The surface of this serine/threonine protein kinase, possibly just one domain of the protein, poses a mixed chemical problem. Aromatic side chains lie beside charged residues and polar loops, so a binder has to cover greasy patches while satisfying the groups around them. The starting point was a helical minibinder of 83 residues. All structures and binding effects below are computed predictions, not experimental findings.

Target: MQEEKKKIVDIKELGLSGGDFNLPLLSQLAGKEIVIREIRFGEGKFGKYAVVKLDSGEEYRTTSEVIMKQLEKMQQVLQDSMVKARVKKVRNYYILD

Starting binder: SRLQRRLDRRIERLMRRYRGNPDVDDLLIRVRDIVNDAAYKYGPGGEREARREILEKLQKLLDKTDDPTVKAVLRSLIAEARQ

In silico complex, binder last:
């Protein structure tokens, strides 16, 4: 039996951030109240994004700088608490309220 | 705003034209957020400031990409925003 030597591939070359881009958009929750348990940030092909994990375990993504700034401000609170907010649609844009 | 409506229509047309291209889909979701965030940031009556910010961000994206399809989409959006 002969084992083929495998070359080493840097994980960045695989483009696995596509897994996060299968997540639904946070804007799909417009009008709903959510309880945020965790947040994480990532870097995609076209820039920064965030993933919000709800108390249900469901995950949603956003590329809104407005929302991402709100998420950045709550990171310390999320270390020992969950954050309740409403996904608010104001005309054509979204904020957490 | 009139700018936001024109860009929204252009984004929809581009989504239909490039359906099934994951890079274009991901780009257009981000561009929608760029447009919406600018409208929030500058509010009614801030269309000039919003257009300036949208154009600046679209140009930065154009400068960073090598994909000719993505470039063509960005150039279409920039042309629309300049009108």
């Amino acid at each position: 039996m002969q084992e083929e030597k495998k070359k080493i591939v840097d994980i960045k070359e695989l483009g696995l951030s596509g897994g996060d881009f299968n997540l639904p958009l946070l804007s799909q929750l417009a009008g709903k109240e959510i309880v945020i348990r965790e947040i994480r940030f990532g870097e995609g092909k076209f820039g920064k994004y965030a993933v919000v994990k709800l108390d249900s375990g469901e995950e949603y993504r956003t590329t809104s700088e407005v929302i991402m700034k709100q998420l950045e401000k709550m990171q310390q609170v999320l270390q020992d608490s969950m954050v309740k907010a409403r996904v608010k649609k104001v005309r054509n844009y979204y904020i957490l309220d | 705003s009139r700018l936001q409506r024109r860009l929204d229509r252009r984004i929809e047309r581009l989504m239909r034209r490039y359906r099934g291209n994951p890079d274009v889909d991901d780009l257009l979701i981000r561009v929608r957020d760029i447009v919406n965030d600018a409208a929030y940031k500058y509010g009614p009556g801030g269309e000039r400031e919003a257009r300036r910010e949208i154009l600046e961000k679209l140009q930065k994206l154009l400068d960073k990409t090598d994909d000719p399809t993505v470039k063509a989409v960005l150039r279409s959006l920039i042309a629309e925003a300049r009108q």

## Round 1: N36D, D37Y, P44A

The binder with N36D, D37Y and P44A was predicted to be a far weaker hit than the starting design. On binder helix 2, Asn36 had hydrogen-bonded to the target's Asn92 backbone, and Asp37 to its Ser64 and Glu65 backbone. Pro44, in a loop, had no lasting contact. The variant could not be placed reliably, and no single swap could be blamed.

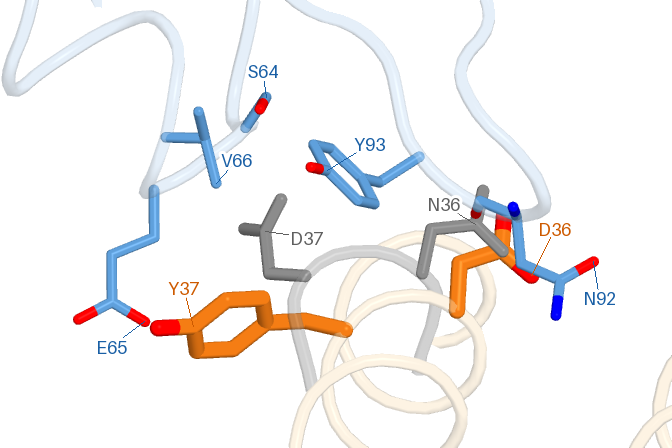
D37Y and N36D near target Ser64, Glu65, Val66, Asn92 and Tyr93, with old side chains gray, new ones orange and target residues blue. Each close-up shows one of several predicted models, with close polar atoms joined by dashes; a bond that most other predictions lack is treated as absent in the text.

## Round 2: Y40Q, P44F, L61P

The Y40Q, P44F, L61P variant was expected to bind far less avidly than the working design, still the original. The binder's Tyr40 had rested against target Val66, Tyr93 and Ile95, and its Leu61 against Phe46. No dependable pose emerged. Losing the aromatic ring or putting proline into helix 3 could each have contributed.

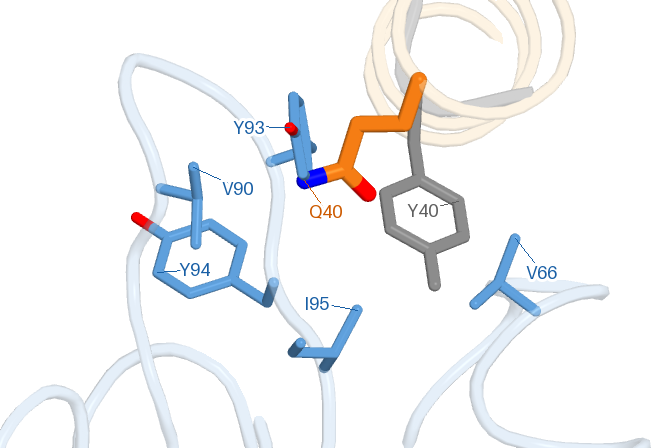
Y40Q, laid onto the earlier pose, near target Val66, Tyr93 and Ile95.

## Round 3: Q4D, D23Y, I29H

Together, Q4D, D23Y and I29H seemed to leave predicted affinity much lower. Asp4 lost Gln4's contact with target Asn92, while His29 still touched Leu25. Tyr23 lay against target Lys45 and Phe46 but gave up Asp23's salt bridge to that lysine, a plausible cost. New contacts from binder Pro22 to Phe21 and Asp26 to Arg61 apparently did not compensate.

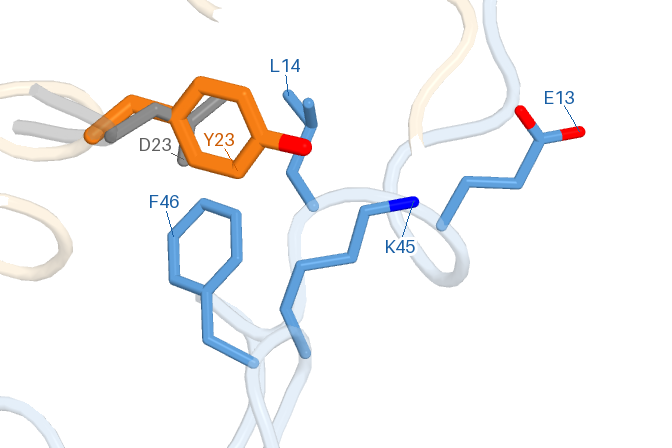
D23Y near target Lys45 and Phe46, with the old binder laid onto the new pose.

## Round 4: D33T

The model suggested that D33T left affinity far lower than before. Asp33, midway along binder helix 2, had hydrogen-bonded to the target's Thr63 side chain and the backbone of Thr63 and Ser64. Threonine gave no trustworthy pose, probably because one hydroxyl cannot replace a carboxylate in that network.

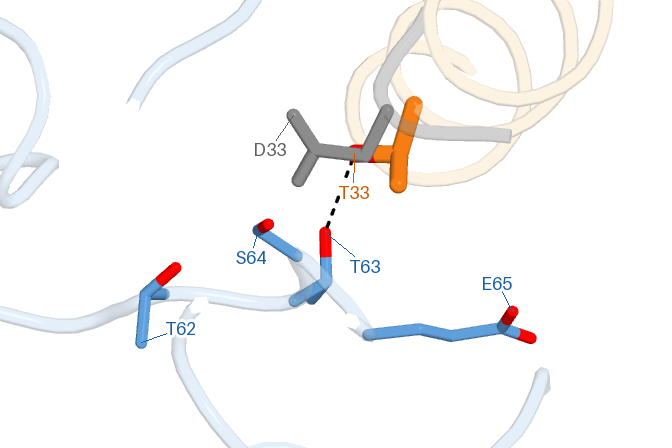
D33T beside target Thr62, Thr63, Ser64 and Glu65.

## Round 5: N36P

With N36P, predicted binding suffered badly. Pro36 still touched target Tyr93 but lost the hydrogen bond to the Asn92 backbone, which binder Gln4 picked up. Proline lacks a backbone NH, so it may have strained the main binding helix.

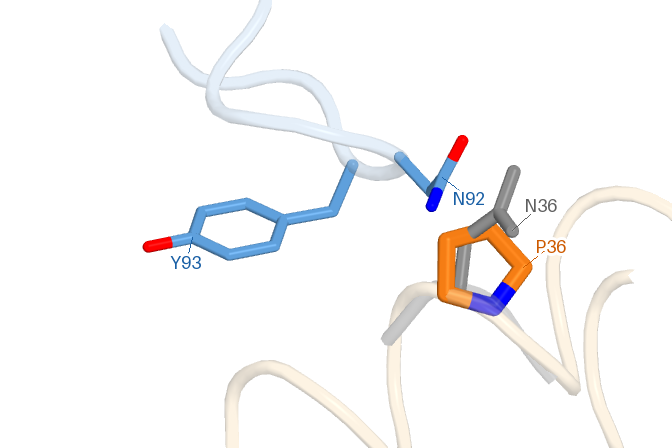
N36P beside target Asn92 and Tyr93.

## Round 6: D23K

The binder with D23K was modelled as a far weaker hit than the working design. A salt bridge to target Lys45 became a close approach of positive charges. Repulsion was the likely cost, and as in round 3, the acid had been lost.

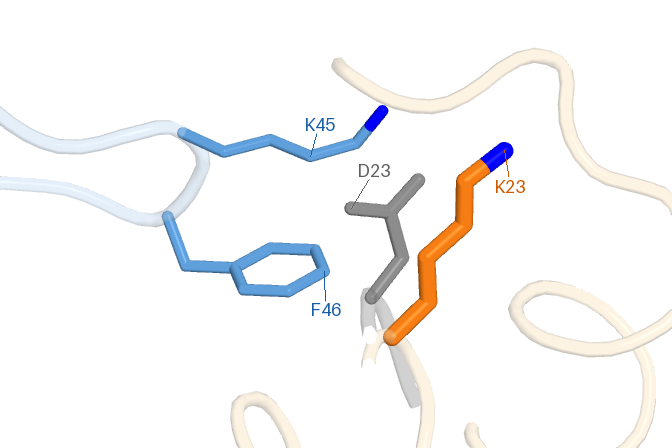
D23K beside target Lys45 and Phe46.

## Round 7: Q4G, D26A, R30Q

The Q4G, D26A, R30Q variant was expected to bind much less avidly. Gly4 lost target Asn92, and Ala26 kept Phe46 but lost Phe21. Binder Arg30 had hydrogen-bonded to the backbone of target Phe46, Gly47 and Lys48, whereas the shorter Gln30 only leaned on Phe46 and Thr63. That loss looked serious, although it was not isolated.

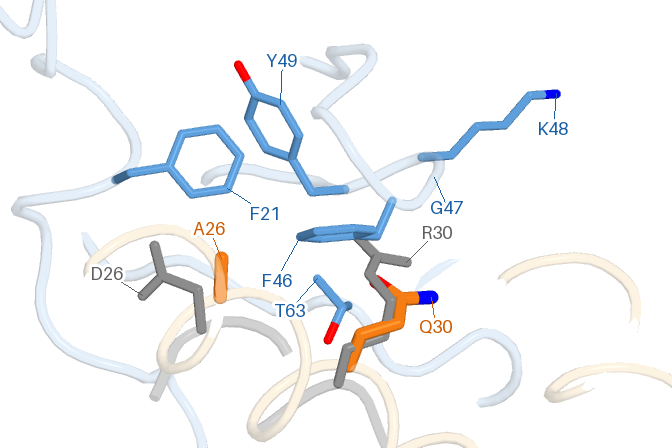
R30Q and D26A near target Phe21, Phe46, Gly47, Lys48 and Thr63.

## Round 8: A39E

A39E appeared to leave predicted affinity higher, and it entered the working design. Ala39, on binder helix 2, had made no regular contact, while glutamate reached target Tyr93. The longer side chain probably extended the interface, with its acid near the target's positive Arg91.

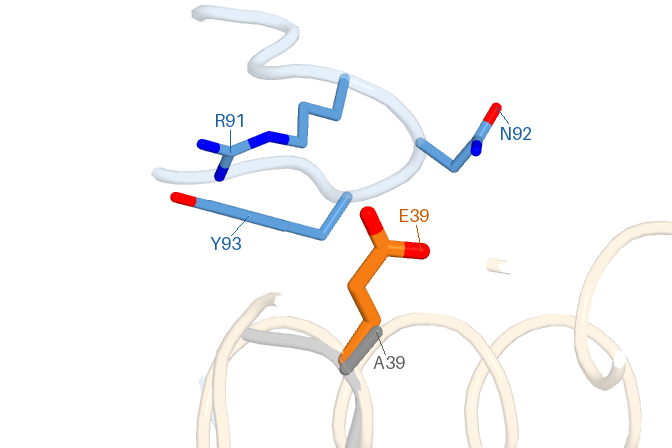
A39E beside target Arg91, Asn92 and Tyr93.

## Round 9: D33S

The model put affinity with D33S far below that of the new working design. Ser33 kept a hydrogen bond to target Thr63 but lost those to the Thr63 and Ser64 backbone. With threonine also faring poorly, the site appeared to need aspartate's reach and charge.

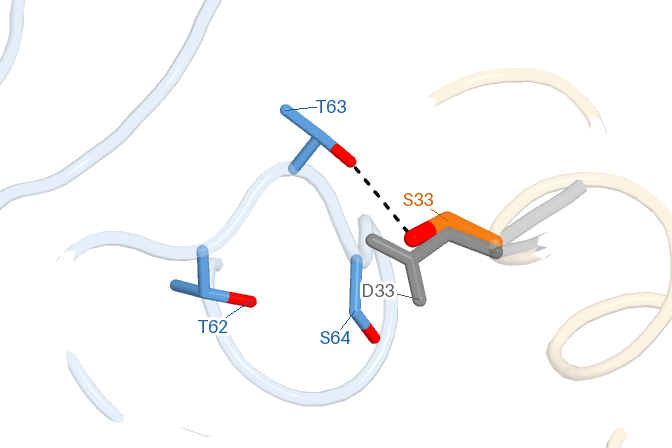
D33S beside target Thr62, Thr63 and Ser64.

## Round 10: Q4A

As for Q4A, predicted binding was essentially unaffected, and the swap was not kept. Gln4, on binder helix 1, had hydrogen-bonded to target Asn92, which alanine only grazed. That bond seemed dispensable, pointing to the other swaps as the likelier costs in rounds 3 and 7.

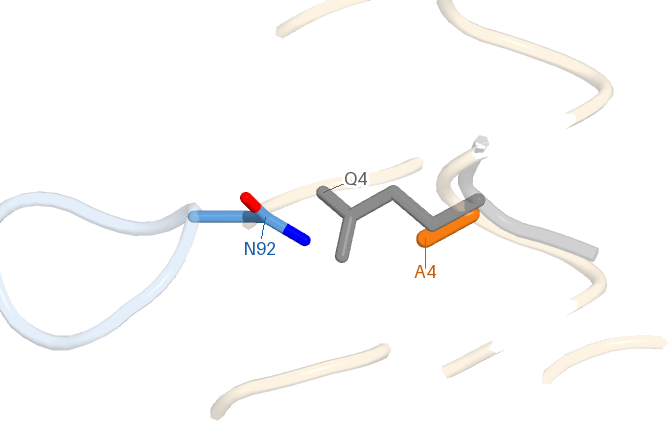
Q4A beside target Asn92.

## Round 11: D37E

The binder with D37E was computed to be a far weaker hit. Asp37 had hydrogen-bonded to target Ser64 and the Glu65 backbone while touching Val66, and glutamate yielded no reliable pose. Since the charge was unchanged, the extra methylene presumably pushed the carboxylate out of position.

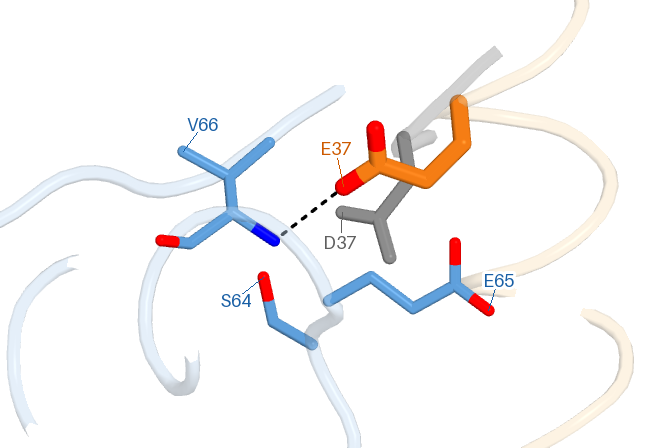
D37E beside target Ser64, Glu65 and Val66.

## Round 12: N36G

The N36G variant was predicted to bind more avidly than the working design, and the swap was carried forward. Gly36 hardly met target Asn92 or Tyr93 and lost asparagine's hydrogen bond, while binder Lys64 gained contact with Phe46. These contacts did not clearly explain the gain. Perhaps glycine made room for the target loop without proline's distortion of the helix.

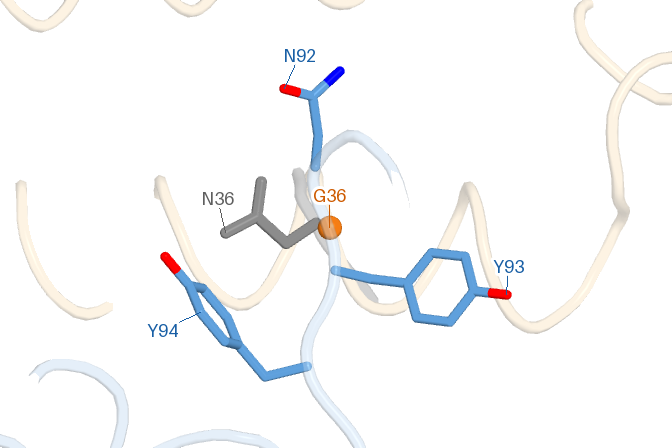
N36G beside target Asn92, Tyr93 and Tyr94.

## Round 13: L27M, E39Q, V70L

L27M, E39Q and V70L seemed to leave predicted affinity lower. Binder Met27 and Leu70 still touched target Phe46, though Lys64 no longer did. By now Glu39 had formed a salt bridge with target Arg91 and a hydrogen bond with Asn92, and glutamine kept only the Tyr93 contact. The lost charge was a reasonable suspect, but altered packing could also have mattered.

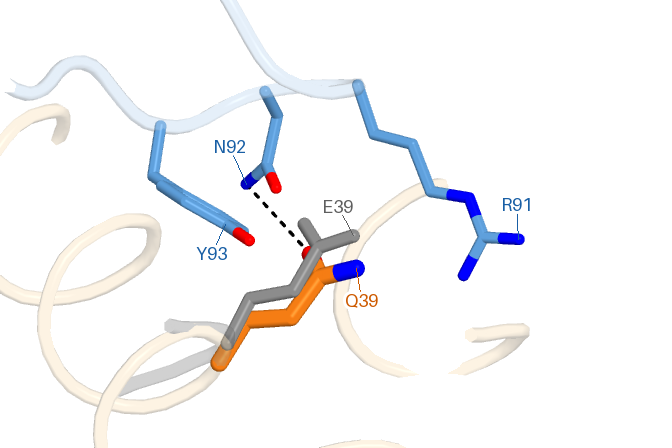
E39Q beside target Arg91, Asn92 and Tyr93.

## Round 14: K41I

The model suggested that K41I left affinity where it was, so lysine stayed. Binder Lys41 had held no consistent contact, and isoleucine reached target Val66. Extra nonpolar contact at this edge apparently added little.

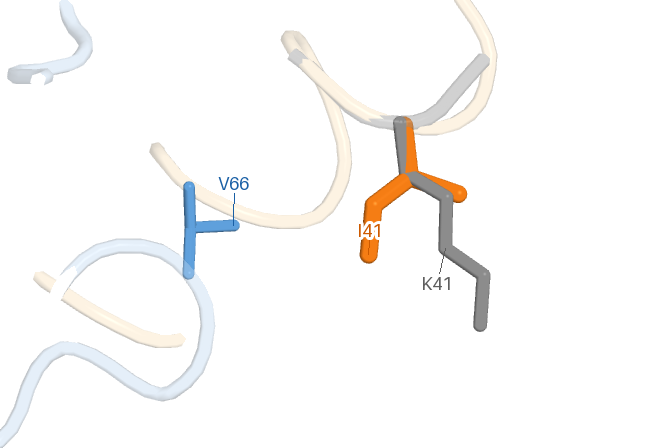
K41I beside target Val66.

## Round 15: R5D, D8V, D26E

With R5D, D8V and D26E, predicted binding improved, and all three joined the working design. On binder helix 1, Asp5 gained a hydrogen bond to target Asn92, and Val8 settled against that residue, which Asp8 had only brushed. Glu26 kept its contacts with target Phe21 and Phe46. Binder Glu39 also drew against Asn92, and Arg32 bonded to its backbone despite nearing the positive Lys89. A closer fit around Asn92 may explain the gain, though no swap could take sole credit.

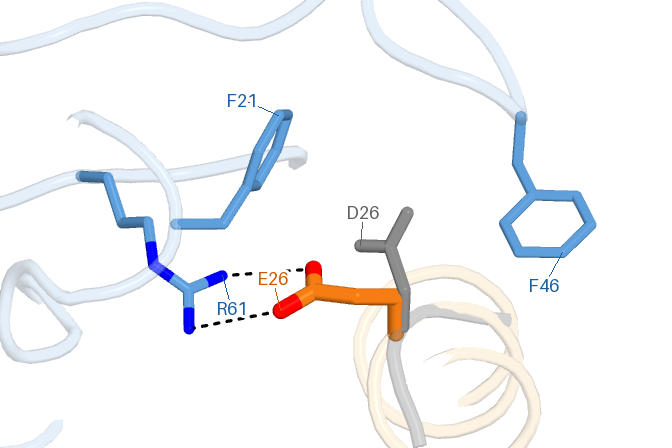
D26E beside target Phe21, Phe46 and Arg61.

## Round 16: E26I

The binder with E26I was predicted to be a comparable hit, and glutamate was retained. Both side chains lay against target Phe21 and Phe46, suggesting that covering those rings mattered more than charge.

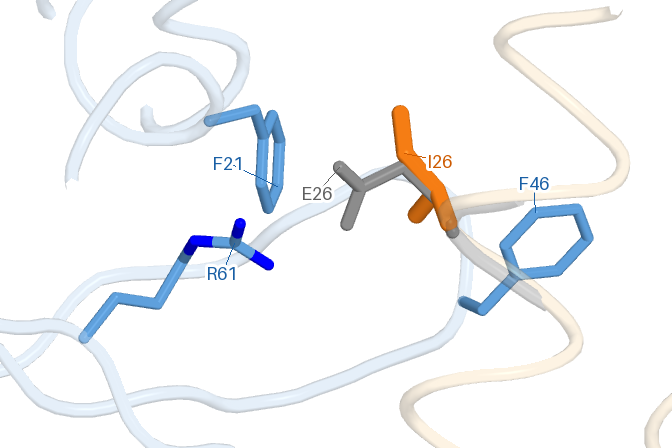
E26I beside target Phe21, Phe46 and Arg61.

## Round 17: R30K, R32E, E39A

The R30K, R32E, E39A variant was expected to bind far less avidly than the working design. Lys30 bonded to the target's Thr63 backbone but abandoned the backbone from Phe46 to Lys48, probably because an amine cannot spread hydrogen bonds as guanidinium does. Binder Glu32 and Ala39 made no lasting contacts, and Asp5 and Val8 lost Asn92. Too much changed to apportion the damage.

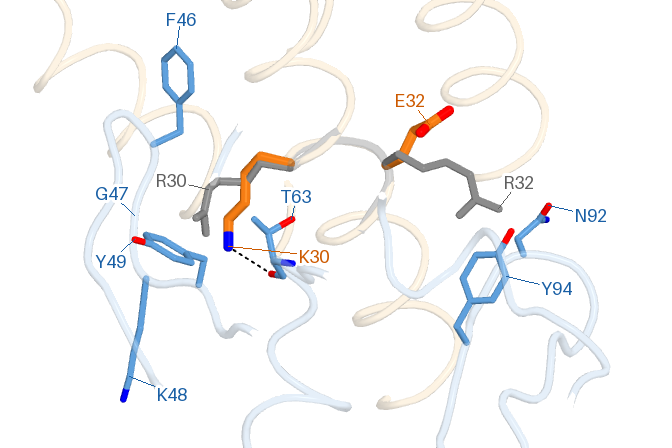
R30K and R32E near target Phe46, Gly47, Lys48, Thr63 and Asn92.

## What the predictions favor

The best design came from round 15 and carried R5D, D8V, D26E, N36G and A39E. It was predicted to bind far better than the start, with a confidently modelled interface.

Final binder: SRLQDRLVRRIERLMRRYRGNPDVDELLIRVRDIVGDAEYKYGPGGEREARREILEKLQKLLDKTDDPTVKAVLRSLIAEARQ

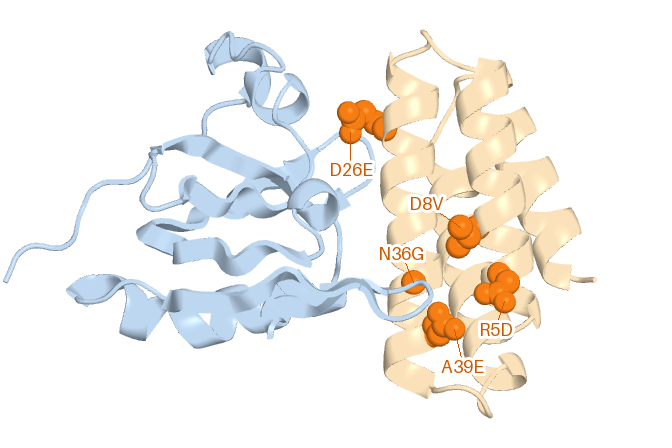
The final complex, with the target pale blue, the binder pale orange and side chains that differ from the start as orange spheres.

The predictions favored precise polar contacts along binder helix 2. Single swaps supported Asp33 and Asp37 against the target's Thr63 to Glu65 stretch, and Asp23 opposite Lys45. Arg30 appeared suited to the backbone from Phe46 to Lys48, though it was only changed in combination.

Around the target's Arg91 to Tyr93, the model preferred glutamate at binder position 39 and glycine at 36, with Asp5 and Val8 favored as part of a group. Binder Leu27, Leu61 and Val70 covered target Phe46, and Tyr40 covered Val66, Tyr93 and Ile95, but none was tested alone. Positions 4, 26 and 41 tolerated the single swaps tried.

The predictions argued against a positive charge at 23, a small hydroxyl residue at 33, a longer acid at 37 and proline in the binding helix.